# Side-chain replacements in a minibinder against a DUF2887 protein

The target is a DUF2887 domain-containing protein from Synechococcales.

Target sequence: MVLLEVQMHPDSGFHHRLAAQSCRFLQKYPQVEHLEVVVITPHQRIGLGPTKLPRLLQVLLQEVHWISLEALQCGA

Starting binder sequence: NRIVIERDGERRDLPEDLSDKAVLKILSILIKIGKRSGNKVVVKPISKNRIDLIIESKYSKIKVIIYLN

A model of the two together, with the target as the first chain:
Amino acid sequence: MVLLEVQMHPDSGFHHRLAAQSCRFLQKYPQVEHLEVVVITPHQRIGLGPTKLPRLLQVLLQEVHWISLEALQCGA
Amino acid sequence: NRIVIERDGERRDLPEDLSDKAVLKILSILIKIGKRSGNKVVVKPISKNRIDLIIESKYSKIKVIIYLN
């Protein structure tokens, strides 16, 4: 199961919104054993909210696959 | 090249014109993640200028639409 999000603009609430969406999805489908979360952003410095987060959110966000379009274009 | 992501009827356009290399990297990453999470992953050549990557499970369907230059 893949949750793929496209976030092209700054959003200081993004981390909380992503976590809430992920948990809501798992609540809706309690039989899902494997969820992968992917986020596409324009660049790595996009402002997505505070860096100091509760431990639970930190752990969840460490599992997210981040795809930076700038990094792909420059890094080949 | 341009990529449009469609999930459950909702479309999100990626705003940048992407190089062939960037498109291949995005495809590779999404195919790997899709297969690792137990999804059906299909690459469909729709036309000379369009390829669709479909990542589908019992619970969701994601279509990654790639418009080639």
């Amino acid at each position: 199961m893949v949750l793929l999000e496209v976030q092209m603009h700054p959003d200081s609430g993004f981390h909380h919104r992503l976590a809430a969406q992920s948990c809501r999805f798992l609540q809706k489908y309690p039989q899902v054993e494997h969820l992968e979360v992917v986020v596409i952003t324009p660049h790595q410095r996009i402002g997505l909210g505070p860096t100091k987060l509760p431990r639970l959110l930190q752990v969840l966000l460490q599992e997210v696959h981040w795809i930076s379009l700038e990094a792909l274009q420059c890094g080949a | 090249n341009r990529i449009v992501i469609e999930r459950d009827g909702e479309r999100r356009d990626l705003p940048e014109d992407l190089s062939d290399k960037a498109v291949l990297k995005i495809l590779s990453i999404l195919i790997k993640i899709g297969k690792r999470s137990g999804n059906k992953v299909v690459v469909k050549p729709i036309s000379k200028n369009r390829i669709d990557l479909i990542i589908e499970s019992k619970y969701s369907k994601i279509k990654v639409i790639i418009y080639l230059n």

All structures and binding effects described here come from computation, not from experiment.

## R7Y

R7Y leaves predicted binding essentially unchanged, and the starting design remains the parent. In the binder's first strand, arginine hydrogen-bonds to the backbone of target L4 and forms a salt bridge with target E5. Tyrosine trades both for packing against L4, so those polar contacts appear replaceable.

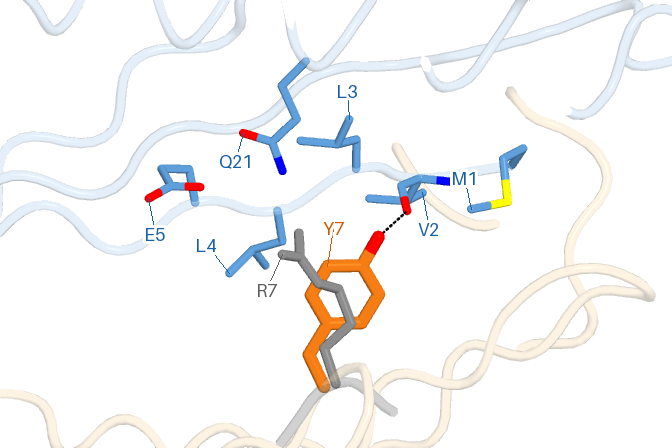
R7Y beside target L4 and E5, with the old side chain gray, the new one orange and target residues blue. Each close-up shows one of several predicted models, with close polar atoms joined by dashes; a bond that most other predictions lack is treated as absent in the text.

## K21R

Computed binding holds level with K21R, which is not retained. Neither lysine nor arginine at this helix position makes lasting contact with the target, which probably explains why exchanging one positive charge for another matters little.

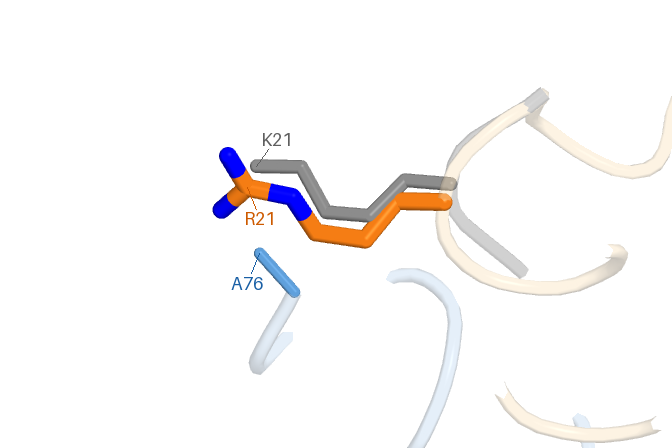
K21R with target A76.

## N39D

N39D is predicted to improve binding greatly, and this mutant becomes the parent. Asparagine, in the loop after the helix, lies against target M1 and hydrogen-bonds to its backbone. Aspartate keeps these contacts and also bonds to the backbone of target V2. A compact hydrogen-bond acceptor plausibly suits the exposed amide groups there, although the added bond alone may not explain so large a gain.

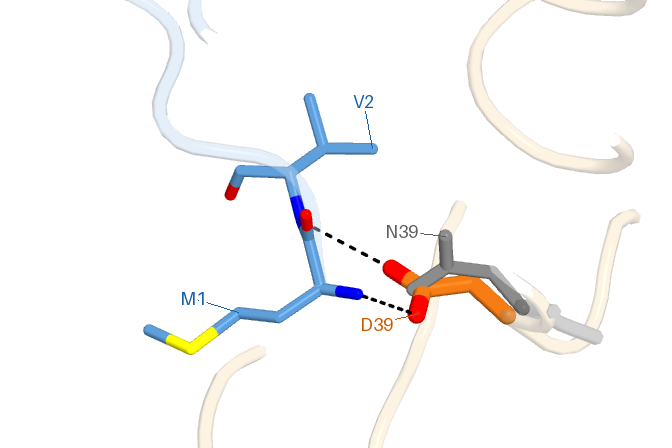
N39D with target M1 and V2.

## D17Q/D39F

The D17Q/D39F mutant is far less likely to bind, by the model, and is discarded. In the parent, binder D17 makes a backbone hydrogen bond with target Q73, while binder D39 engages target M1 and V2. The mutant cannot be placed reliably on the target, so its contacts are unknown. Phenylalanine may be too bulky and nonpolar for position 39, but D17Q could also contribute.

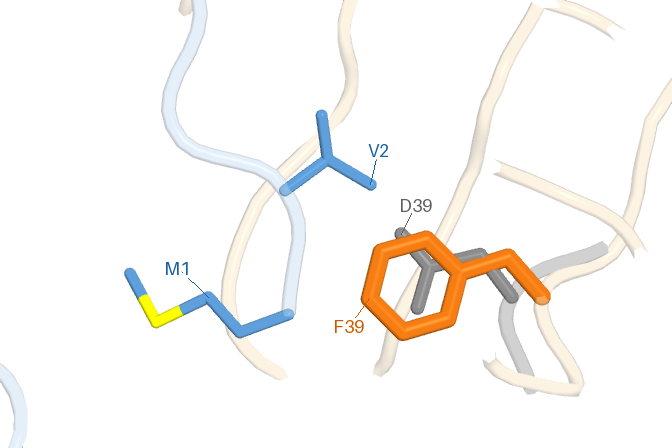
D39F with target M1 and V2.

## K25E

K25E makes no appreciable difference to predicted binding, so the parent stays. Lysine and glutamate both rest against target L72 from the binder's helix. Tolerance of a charge reversal suggests that this contact uses the hydrocarbon stem of the side chain more than its tip.

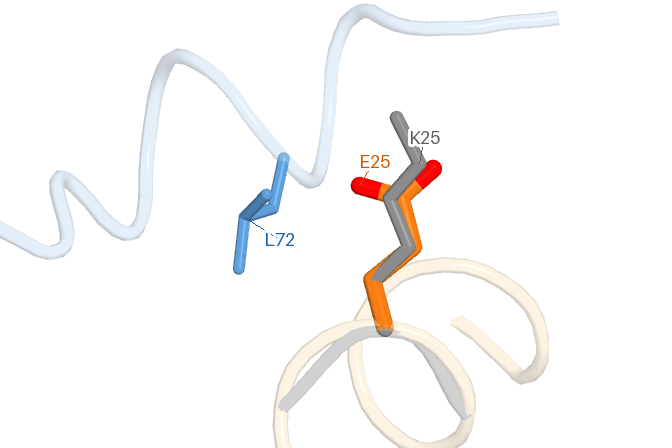
K25E with target L72.

## R7K/I33G

Computed binding falls steeply with R7K/I33G, and neither replacement is kept. Lysine preserves the salt bridge to target E5 and packs against target L4 instead of bonding to its backbone. In the helix, isoleucine covers target E36, V38 and H65, whereas glycine only grazes target V2 and E36. Since position 7 has already tolerated tyrosine, glycine is the likelier cause: it removes a packing side chain and tends to destabilize helices.

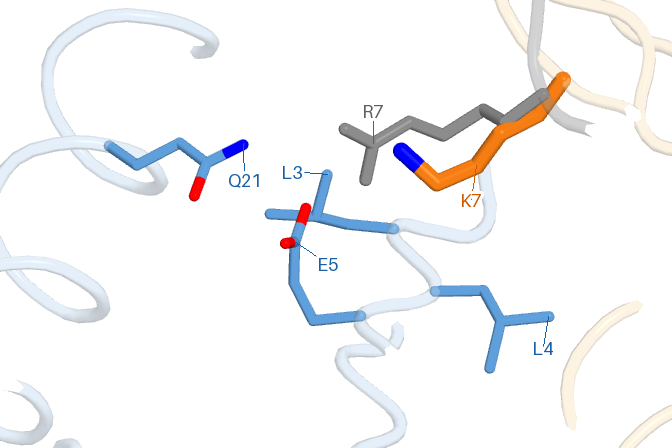
R7K with target L4 and E5.

## D39F/I62T

D39F/I62T is predicted to impair binding severely and is set aside. Phenylalanine cannot make aspartate's side-chain hydrogen bonds, and threonine puts a smaller, polar group in the last strand, where isoleucine packs against target V2 and L4. Again, no dependable model of the complex emerges. Its recurrence casts suspicion on D39F, although that replacement is never examined alone.

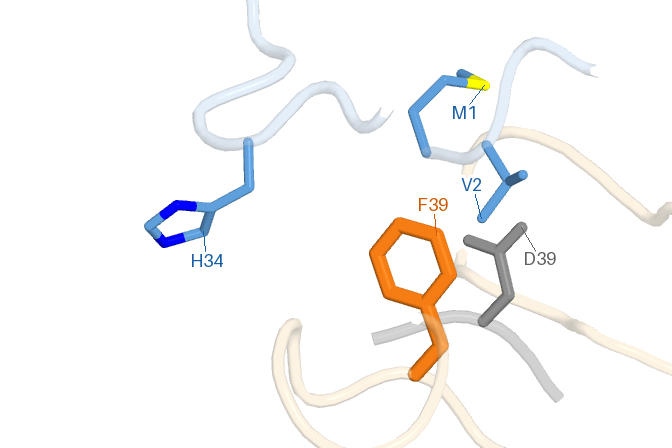
D39F with target M1, V2 and H34.

## S19Y/S37A

The S19Y/S37A mutant is predicted to bind more tightly and becomes the parent. At loop position 19, tyrosine keeps the backbone hydrogen bond to target Q73 and substitutes packing for serine's side-chain bond. At helix position 37, alanine preserves the backbone-to-backbone bond with target M1 and the packing against target M1 and E36. The ring's broader surface or alanine's preference for helices could account for the gain, and the two cannot be separated here.

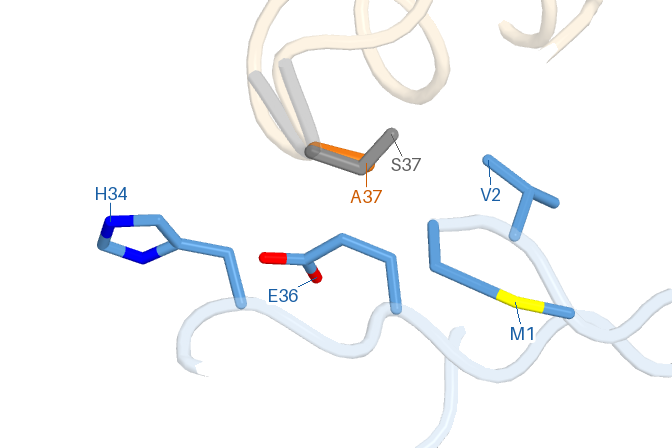
S37A with target M1, V2, H34 and E36.

## I29V/A37K

I29V/A37K is expected to hurt binding badly, and the parent is unchanged. Valine still reaches target I67 from the helix, as isoleucine does. Lysine, however, loses alanine's contact and backbone bond with target M1, lying instead against target H34 and E36. A long side chain may prevent the helix end from approaching M1 closely, though the smaller valine may share the blame.

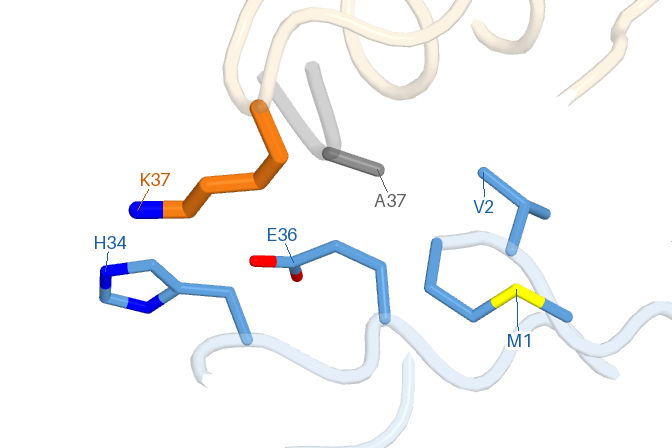
A37K with target M1, V2, H34 and E36.

## I5Y/K25V

Predicted binding drops sharply for I5Y/K25V, which is not carried forward. Tyrosine keeps isoleucine's packing against target L4 and V6 and adds a bond to the L4 backbone, but binder R7 and L30 lose their contacts with that residue. Valine still touches target L72 but lacks lysine's bond to the backbone of target A76, and binder Y19 loses its backbone bond to target Q73. The ring may displace its neighbors, or valine may suit the helix poorly.

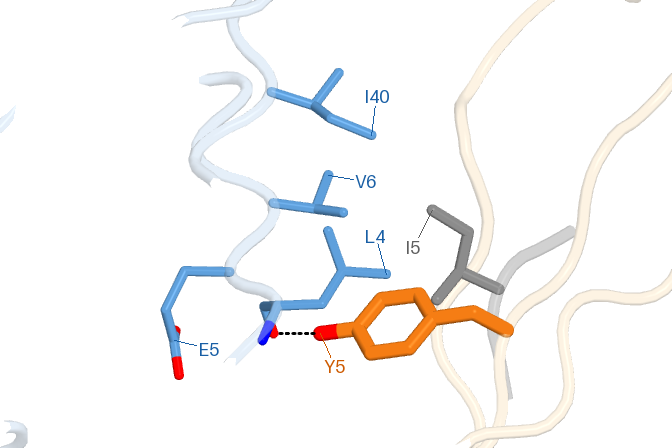
I5Y with target L4, E5, V6 and I40.

## I5N

I5N alone is predicted to weaken binding greatly, so isoleucine stays. Asparagine still meets target L4 but no longer packs against target V6, and binder L30 also loses L4. New contacts, including a salt bridge between binder R12 and target E5, evidently do not compensate. A polar amide is probably a poor match for this hydrophobic stretch of target strand.

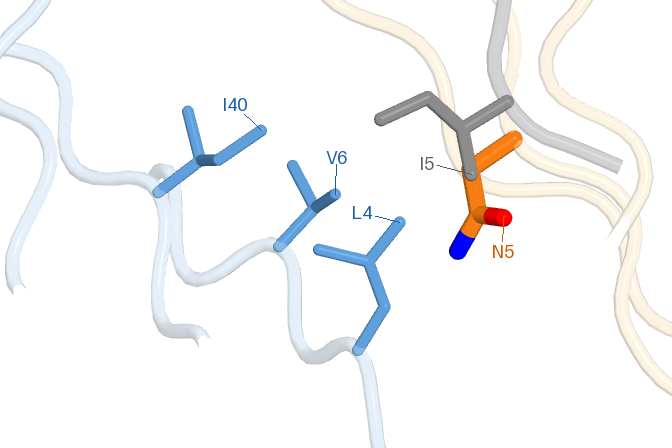
I5N with target L4, V6 and I40.

## R7I/D17G

Computed binding goes up with R7I/D17G, making this mutant the parent. Isoleucine exchanges arginine's polar contacts with target L4 and E5 for packing against L4, while glycine keeps the backbone bond to target Q73. The gain comes despite the loss of the salt bridge between binder R36 and target E36. Isoleucine may suit the strand, or glycine may ease the loop's geometry, but neither is isolated.

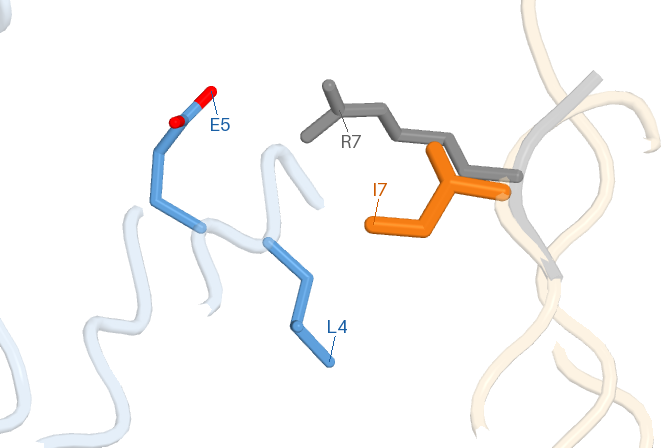
R7I with target L4 and E5.

## R12A/D39S

R12A/D39S is about as likely to bind as the parent, by the model, and is not adopted. Alanine in the second strand touches target V6, as arginine does. Serine loses aspartate's hydrogen bonds and only brushes target M1 and V2. Those bonds therefore seem dispensable in this background, unless R12A masks their loss; a small polar residue may suffice.

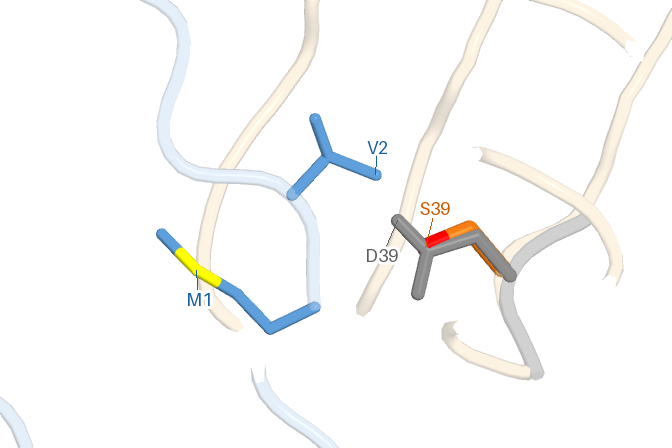
D39S with target M1 and V2.

## I33M/S57A

The I33M/S57A mutant is predicted to bind more weakly and is dropped. Methionine retains isoleucine's contacts with target V38 and H65 but loses target E36. Alanine in the fourth strand touches target M1 as serine does, although binder Y59 loses M1. Flexible methionine may fit less snugly than branched isoleucine, but either replacement could be responsible.

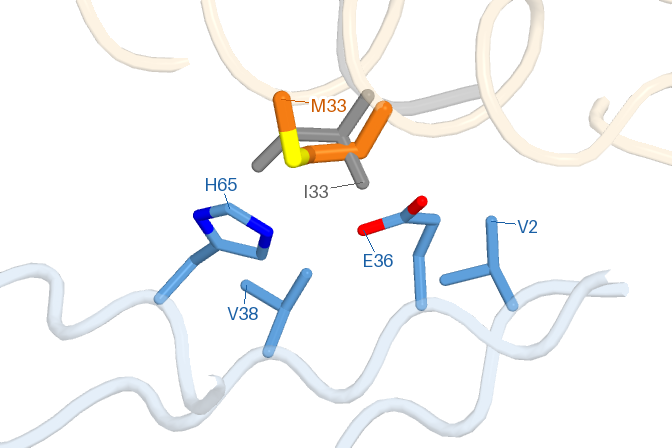
I33M with target V2, E36, V38 and H65.

## I7Q/Y19S

I7Q/Y19S is expected to hurt binding, and the parent stands. Glutamine bonds to the backbone of target L4 instead of packing against it, and serine likewise trades packing for a side-chain bond to target Q73. Binder Y59 also loses target F25 and Q31. Taken together, the replacements suggest that these sites favor surface packing over extra hydrogen bonds.

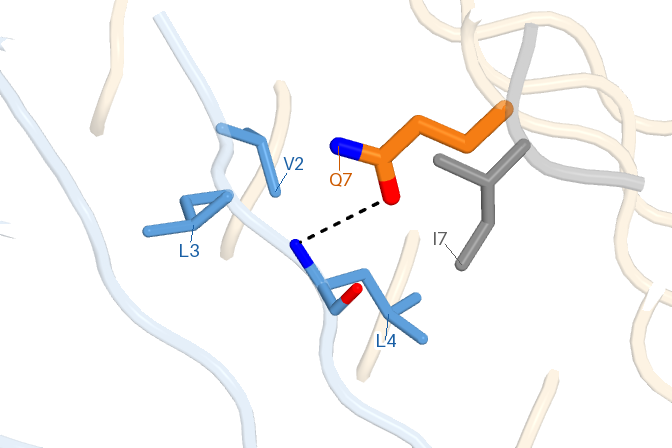
I7Q with target V2, L3 and L4.

## R12E/R36K

Computed binding scarcely moves with R12E/R36K, so neither replacement is kept. Glutamate touches target V6 just as arginine does, suggesting that charge matters little at position 12. In the helix, lysine keeps arginine's packing against target E36 and adds a salt bridge without evident benefit, perhaps because water competes for both charges.

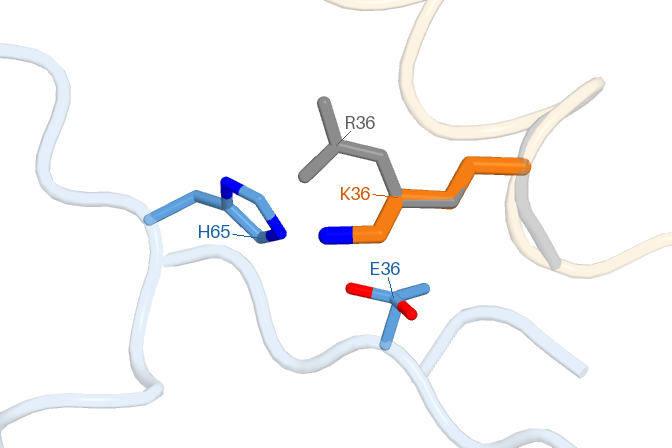
R36K with target E36 and H65.

## K25L/A37L

K25L/A37L is predicted to impair binding strongly and is rejected. Leucine at position 25 keeps lysine's contact with target L72. At position 37, it spreads across target M1, V2, H34 and E36 but loses alanine's backbone bond to M1, while binder I55 loses target V2. The same bond disappears with A37K, which points to crowding at position 37, although K25L may contribute.

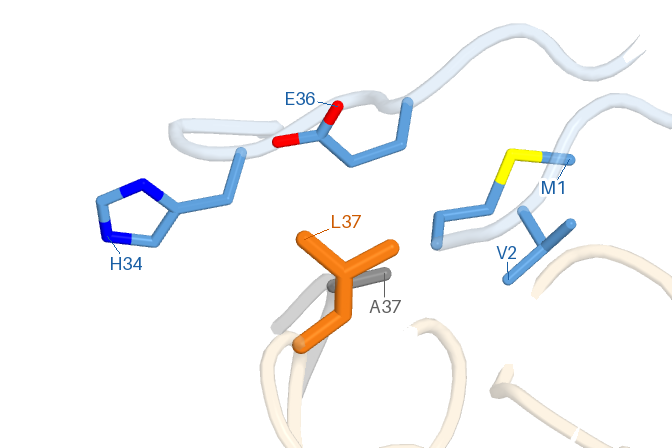
A37L with target M1, V2, H34 and E36.

## The resulting design

The best design carries R7I/D17G/S19Y/S37A/N39D. It is predicted to bind far more tightly than the starting design, with a confidently modelled interface.

Final binder sequence: NRIVIEIDGERRDLPEGLYDKAVLKILSILIKIGKRAGDKVVVKPISKNRIDLIIESKYSKIKVIIYLN

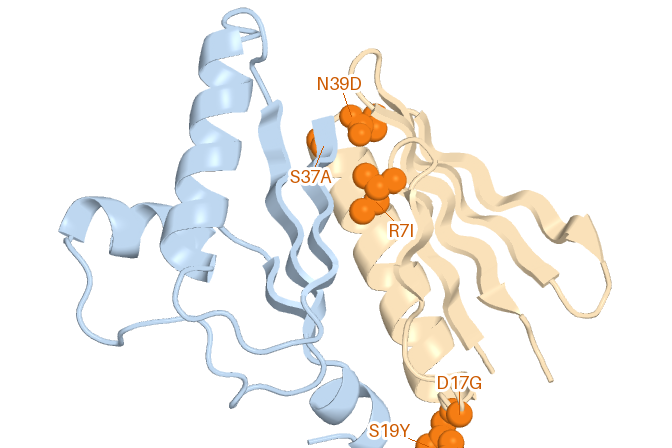
The whole final complex, with the target pale blue, the binder pale orange and side chains that differ from the start as orange spheres.

## What the target asks of a binder

The predictions favor hydrophobic cover of the target's first strand, with isoleucine at binder positions 5, 7 and 62 against target L4. Position 5 has the clearest evidence, since asparagine alone greatly lowers computed binding. Along the binder's helix, I33 meets target E36, V38 and H65, I29 meets target I67, and A22 and I26 meet target L72.

Near target M1, the predictions favor small side chains: alanine or serine at binder position 37, preserving the backbone bond, and aspartate or possibly serine at 39. At target Q73, they favor binder G17 and Y19, both bonding through their backbones, with the ring adding packing. Each of these two is supported only by paired replacements.

The models argue against bulk at binder positions 37 and 39, glycine or methionine at 33, and asparagine or tyrosine at 5, though most of these also appear only in pairs. Charge at binder positions 12 and 25 seems flexible, and salt bridges to target E5 and E36 bring no clear predicted advantage.